Substitutions in a minibinder against a DNA repair methyltransferase

The target is methylated-DNA-[protein]-cysteine S-methyltransferase from Methylococcales, possibly a single domain of the full protein. Its binding site spans helices and loops, mixing hydrophobic side chains with charged and polar ones.

Target sequence: MPTAIIATPFGALALSATAHELVGIDFSLDAPAVEIPAHPVLALAASQFARYFDDPGFVFSLPLRLSGTDYRRRVWDALVAIPAGSAETYGRLAERLGSGPRAVAGACRANAFPIVIPCHRVVSAQGLGGYAGRRSGPLLDLKRWLLRHEGYAA

The binder has 66 residues and meets this site with its first and third helices.

Starting binder sequence: SEDYAEFKRILDMLHDPDSTLKQLRDQLRETQRMLARERDFDQIAVLEILISALQSAIQEKEEAQQ

A model of the two together, with the target as the first chain:
């Protein structure tokens, strides 16, 4: 599977793709960045991440291979609609979708495309909540960093 | 955004085993028309990728019908 590891201000991201679609984005916070292979999807994704880190208002436009239930795909659609600088609570998002906050959290955990599908923009009523299946530690610090980068006033 | 929804729709068609050759060919033609009108560098790049994916899917279905 074609892969790239790109440098970011908070560490590294691992990108994986097929010939025509991005398949996953993983946090590889301790891994060194490597040269991006000559691959149209990976090169486009790397370019867009560089634009996003330079301008938090940049809107991603990438071919994503989405895998999930109809419900989870509806959650991800709703996430994409939350603009940079804004956040929504799990409860409010769940109400809009006719579901519960645990189901929303499950869909956020299942998001294979963090940042591009902005699950970091969903927070709890009492704070940040979890991120990437963690409720503390470096990944929650990353969620805080992303929200600050986007201008969200916590 | 409209672009996210449009790309998702095309990719869903590509992965749907019930998509017909007619549907894929019609989508290819539509996507080529979108490319001809597009001026944003990022959108052009995605549309070129999707055209390549549609062409590959059409070729696979044509070969499977032989």
């Amino acid at each position: 599977m074609p892969t790239a590891i790109i440098a970011t201000p908070f560490g590294a991201l691992a990108l994986s793709a097929t010939a025509h679609e991005l398949v996953g984005i993983d946090f590889s916070l301790d891994a060194p960045a490597v040269e991006i292979p000559a691959h149209p999807v990976l090169a486009l994704a790397a370019s867009q991440f560089a634009r996003y880190f330079d301008d938090p208002g940049f809107v991603f436009s990438l071919p994503l291979r989405l895998s999930g239930t109809d419900y989870r795909r509806r959650v991800w659609d709703a996430l994409v609609a939350i603009p940079a600088g804004s956040a929504e609570t799990y409860g409010r998002l769940a109400e809009r979708l006719g579901s519960g906050p645990r189901a929303v959290a499950g869909a956020c955990r299942a998001n294979a495309f963090p940042i591009v599908i902005p699950c970091h923009r969903v927070v709890s009523a009492q704070g940040l909540g979890g991120y990437a299946g963690r409720r503390s530690g470096p990944l929650l610090d990353l969620k805080r960093w992303l929200l600050r980068h986007e201008g969200y006033a916590a | 955004s409209e672009d996210y929804a449009e790309f998702k729709r095309i990719l869903d068609m590509l992965h749907d085993p019930d998509s017909t050759l007619k549907q894929l060919r019609d989508q290819l033609r539509e996507t080529q028309r979108m490319l001809a009108r597009e001026r944003d560098f990022d959108q052009i790049a995605v549309l070129e990728i999707l055209i390549s994916a549609l062409q590959s899917a059409i070729q696979e279905k044509e070969e499977a019908q032989q």

The structures and binding effects described here may be plausible, but all are computed and none is measured. Each trial makes one substitution in the parent, meaning the best design so far, and is judged against it.

Q: What does Leu11Ala, in the binder's first helix, do?

A: Predicted affinity decreases sharply. Leu11 rests against target Glu21, Pro63 and Leu64, and with alanine the binder cannot be placed reliably. A methyl group is probably too short to fill that space. Leucine stays.

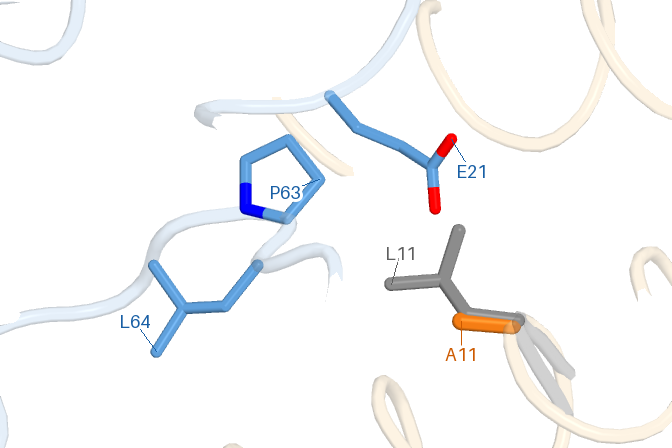
Leu11Ala is overlaid on the parent's pose, with the old side chain gray, the new one orange, and target Glu21, Pro63 and Leu64 blue. Only one of the repeated predictions is pictured each time, with dashes for its possible hydrogen bonds; the text goes by what most predictions agree on, which may be fewer bonds.

Q: How does Ala53Gly fare in the third helix?

A: Computed binding goes down, so alanine is kept. Ala53 lies against target His20, while the variant has no dependable docking position. Glycine removes the contacting methyl group and may also loosen the helix.

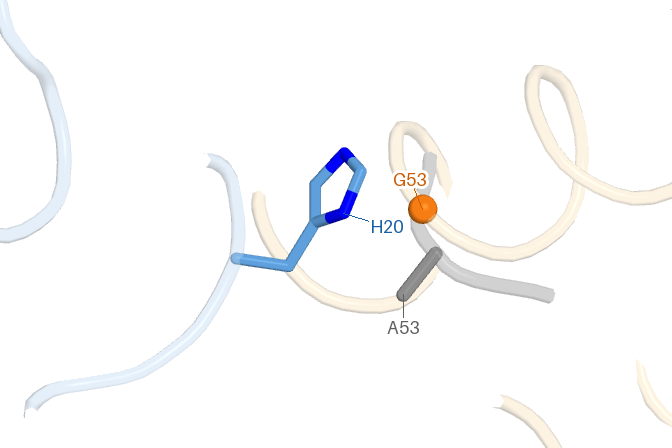
Ala53Gly is shown beside target His20.

Q: What follows from Lys8Gln in the first helix?

A: Predicted affinity increases, and this variant becomes the parent. Lys8 forms a salt bridge with target Asp77 and touches Leu66. Glutamine keeps the Leu66 contact and trades the bridge for a hydrogen bond to the backbone of target Leu64. Binder Tyr4 also loses its hydrogen bond to Asp77, so the amide's fit against the loop seems to outweigh both losses.

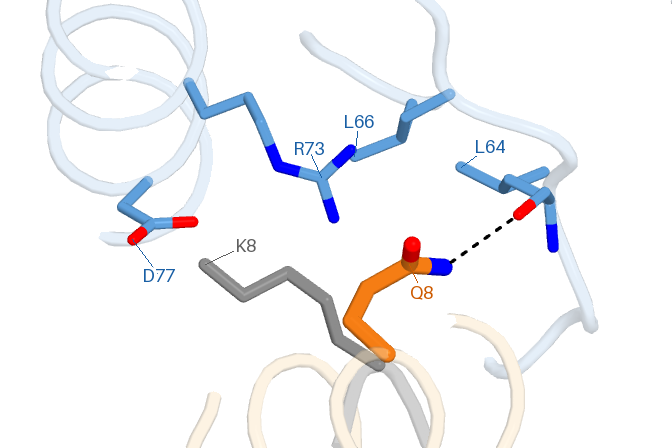
Lys8Gln appears with target Leu64, Leu66, Arg73 and Asp77.

Q: One position earlier, what is the effect of Phe7Tyr?

A: Computed binding goes down steeply, and the parent stands. Phe7 only grazes target Ser61 and Leu62, yet tyrosine leaves the complex poorly defined. The added hydroxyl may lack room or a bonding partner.

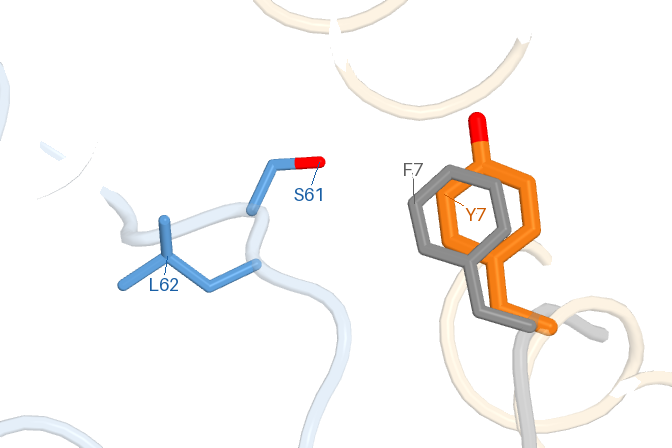
Phe7Tyr is laid onto the parent's pose near target Ser61 and Leu62.

Q: How does Gln8Trp, in the first helix, compare with the parent?

A: There is a large decrease in predicted affinity. No trustworthy arrangement emerges to replace glutamine's contacts with target Leu64 and Leu66. The bulky indole probably cannot approach the loop backbone as the slim amide does, and Gln8 is retained.

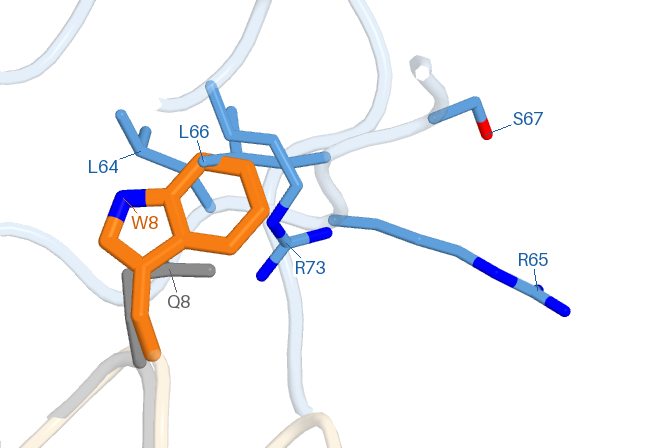
Gln8Trp is superimposed on the parent's pose among target Leu64, Arg65, Leu66, Ser67 and Arg73.

Q: What happens with Asp42Leu, early in the third helix?

A: Computed binding goes far down, and the substitution is dropped. Asp42 forms a salt bridge with target Arg51 and both touches and hydrogen-bonds to Gln48. Leucine can make neither polar interaction, which may be why the binder's placement becomes uncertain.

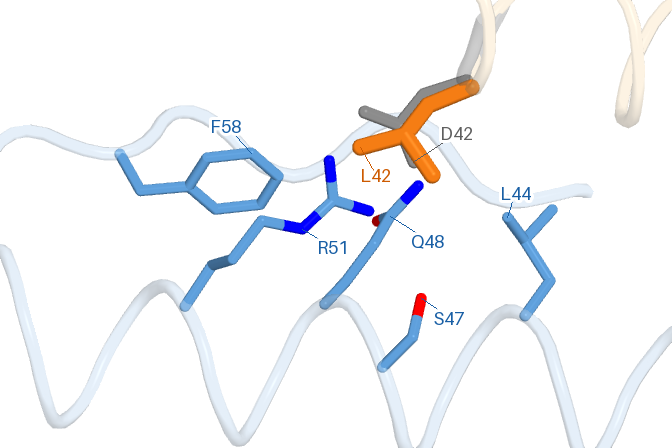
Asp42Leu is set on the parent's pose with target Leu44, Ser47, Gln48, Arg51 and Phe58.

Q: And Asp42Asn, at the same position?

A: Predicted affinity is essentially unchanged. Asparagine gives up the salt bridge to target Arg51 but preserves the hydrogen bond and packing with Gln48. Taken with the leucine result, this suggests that a small hydrogen-bonding group matters more than charge. The parent keeps Asp42.

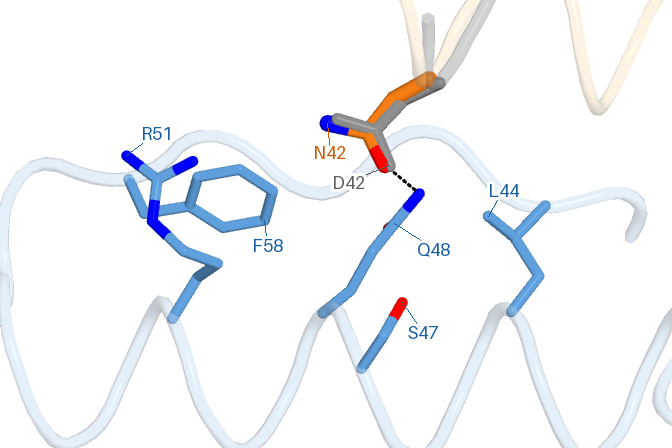
Asp42Asn is drawn with target Leu44, Ser47, Gln48, Arg51 and Phe58.

Q: Back in the first helix, what does Gln8Glu do?

A: Predicted affinity decreases greatly, so glutamine remains. The variant has no well-defined binding mode. Although similar in shape, glutamate cannot donate a hydrogen bond to the backbone of target Leu64, and it brings negative charge near target Asp77. Either could explain the loss.

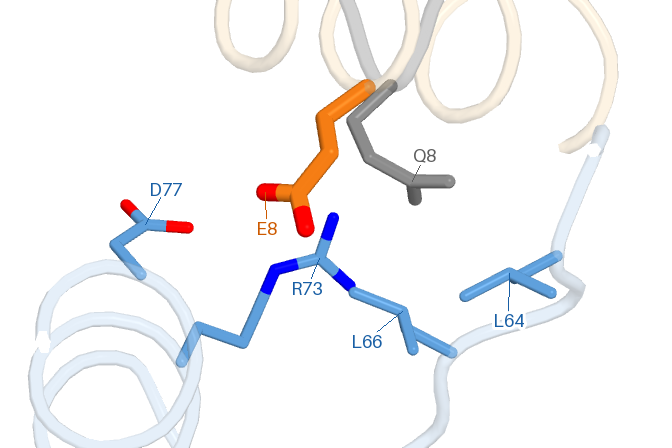
Gln8Glu is overlaid on the parent's pose beside target Leu64, Leu66, Arg73 and Asp77.

Q: What comes of Phe7Thr in the same helix?

A: Computed binding goes up, and Thr7 is carried forward. Where phenylalanine brushes target Ser61 and Leu62, threonine sits against Pro63. Binder Val46 meanwhile shifts its contact from Pro63 to Ser61. A compact side chain seems to suit this loop better than either aromatic ring.

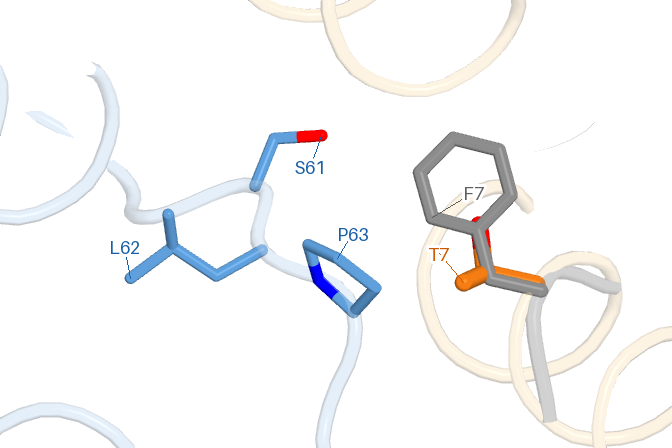
Phe7Thr is shown with target Ser61, Leu62 and Pro63.

Q: How does the design respond to Ala53Thr in the third helix?

A: Computed binding goes down markedly, and the parent is retained. Alanine fits against target His20, but the threonine variant cannot be docked with confidence. Its branched side chain may crowd the histidine and is generally less favorable in a helix.

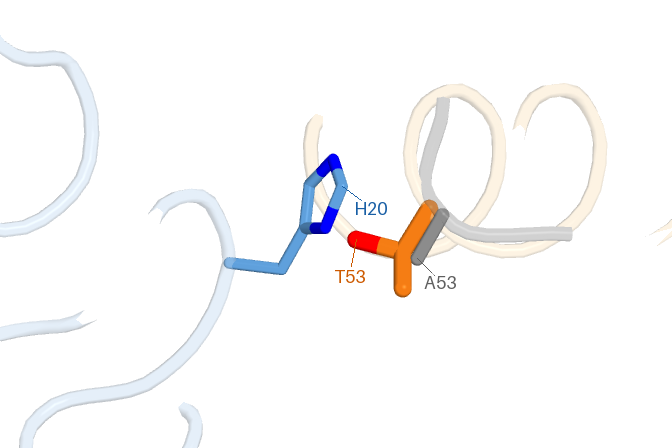
Ala53Thr is placed on the parent's pose next to target His20.

Q: What about Ala53His?

A: Predicted affinity again decreases sharply, with no reliable bound structure. An imidazole probably needs more room than target His20 leaves. Since glycine also does worse, alanine appears to offer contact without crowding, and it stays.

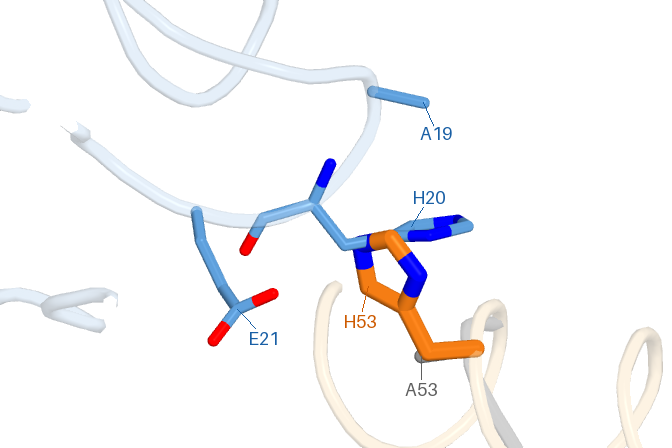
Ala53His is superimposed on the parent's pose by target Ala19, His20 and Glu21.

Q: What is the result of Ala5Tyr in the first helix?

A: An increase in predicted affinity makes this the new parent. Ala5 has no lasting contact, whereas tyrosine reaches a target helix, lies against Asp77 and Val80, and hydrogen-bonds to the Asp77 backbone. That added surface likely accounts for the gain. Elsewhere, binder Asp42 picks up contact with target Leu44 and loses its hydrogen bond to Gln48.

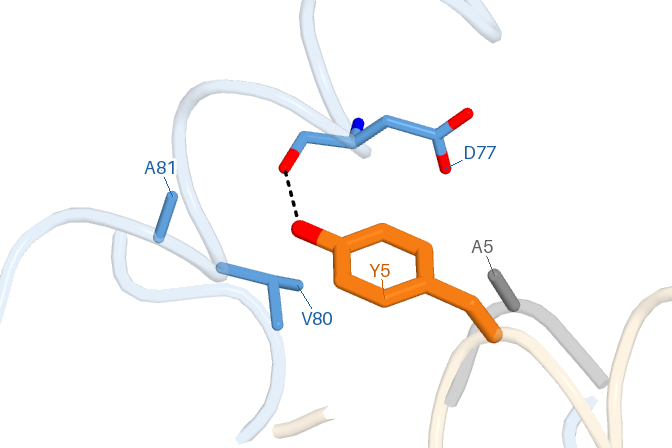
Ala5Tyr appears alongside target Asp77, Val80 and Ala81.

Q: In the third helix, how does Val46Leu perform?

A: Computed binding goes up, and Leu46 joins the parent. Valine by now only skims target Leu44 and Ser61. The longer leucine presses against both and against Pro63, apparently filling a gap between helix and loop.

Nearby, binder Asp40 gains a salt bridge with target Arg51, and binder Asp42 a hydrogen bond to target Ser47. Binder Ile49 exchanges contact with target Pro63 for Leu44, which binder Ala45 no longer touches. These adjustments may contribute too.

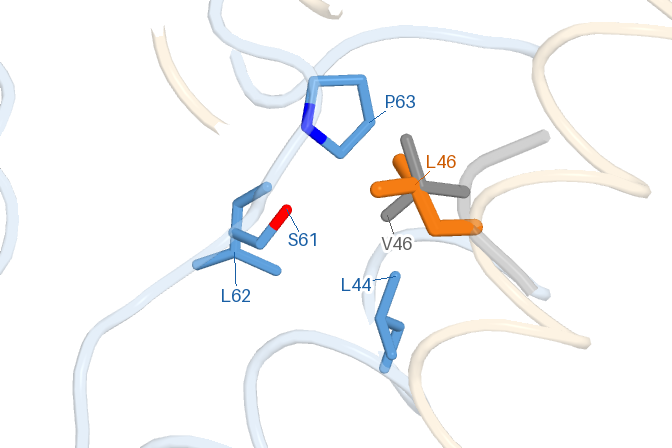
Val46Leu is drawn among target Leu44, Ser61, Leu62 and Pro63.

Q: What does Leu14Ile do in the first helix?

A: Computed binding holds about level. Neither isomer makes sustained contact with the target, so moving the branch point presumably matters little to the interface. Leu14 is kept.

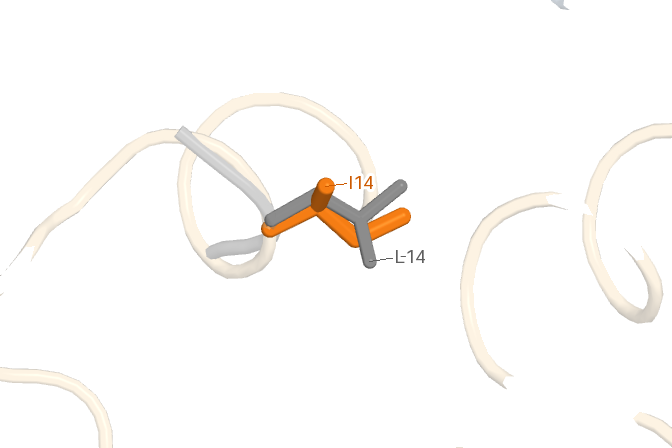
Leu14Ile is shown with no target residue near enough to draw.

Q: What is the effect of Phe41Lys in the third helix?

A: Predicted affinity hardly moves, and Phe41 remains. Replacing an aromatic ring with a charged chain is a substantial chemical change, but neither residue steadily engages the target, which probably explains the tolerance.

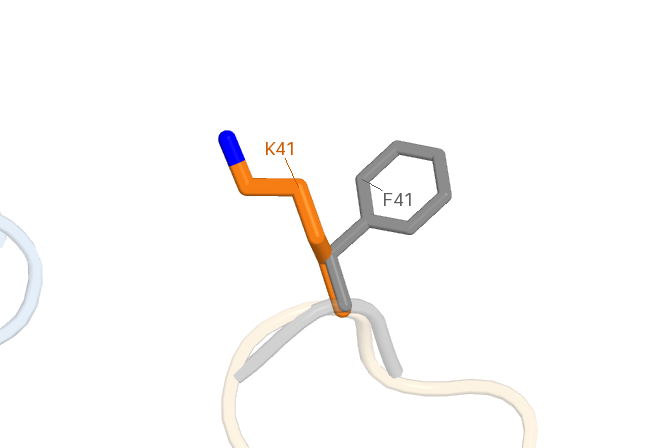
Phe41Lys appears without target residues, as none is close enough.

Q: How does Asp12Trp fare in the first helix?

A: Computed binding stays about the same. The salt bridge from Asp12 to target Arg73 disappears, and tryptophan finds no persistent partner. The bridge seems to add little, perhaps because water competes for both charges. The parent keeps Asp12.

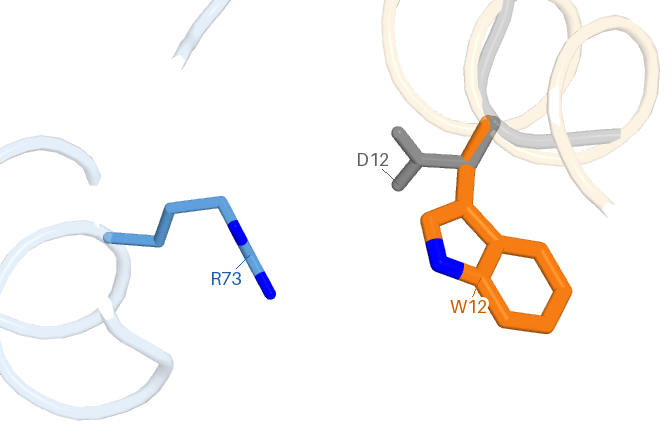
Asp12Trp is shown near target Arg73.

The best design combines Ala5Tyr, Phe7Thr, Lys8Gln and Val46Leu. Its predicted affinity is far above that of the start, and its interface is modelled with confidence.

Final binder sequence: SEDYYETQRILDMLHDPDSTLKQLRDQLRETQRMLARERDFDQIALLEILISALQSAIQEKEEAQQ

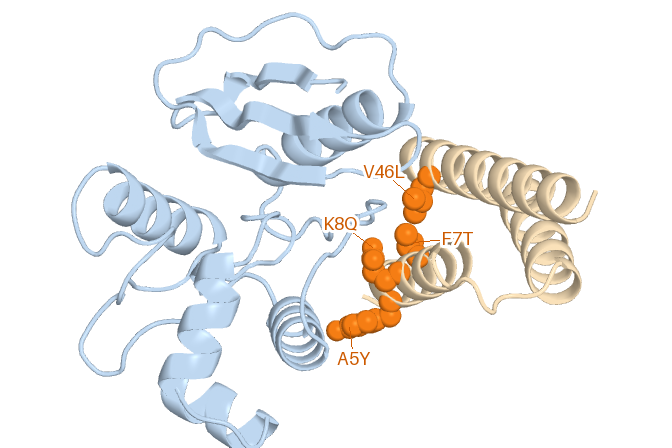
The final complex has the target in pale blue and the binder in pale orange, with side chains that differ from the start as orange spheres.

The predictions favor a close fit to the target loop from Ser61 to Leu66. On the binder's first helix, that means compact threonine at 7, a neutral hydrogen-bonding amide at 8 and hydrophobic leucine at 11, with tyrosine at 5 reaching target Asp77. On the third helix, they favor a small polar residue at 42, leucine at 46 spanning target Leu44 and Pro63, and alanine at 53 against target His20. Binder Tyr4, His15, Asp40, Gln43, Ile49 and Ser52 also make contacts, though their importance is untested.

Predicted binding suffers with tyrosine at 7, tryptophan or glutamate at 8, alanine at 11, leucine at 42, and glycine, threonine or histidine at 53. Positions 12, 14 and 41 tolerate the substitutions tried. Overall, snug packing and well-placed hydrogen bonds appear to count for more than individual salt bridges.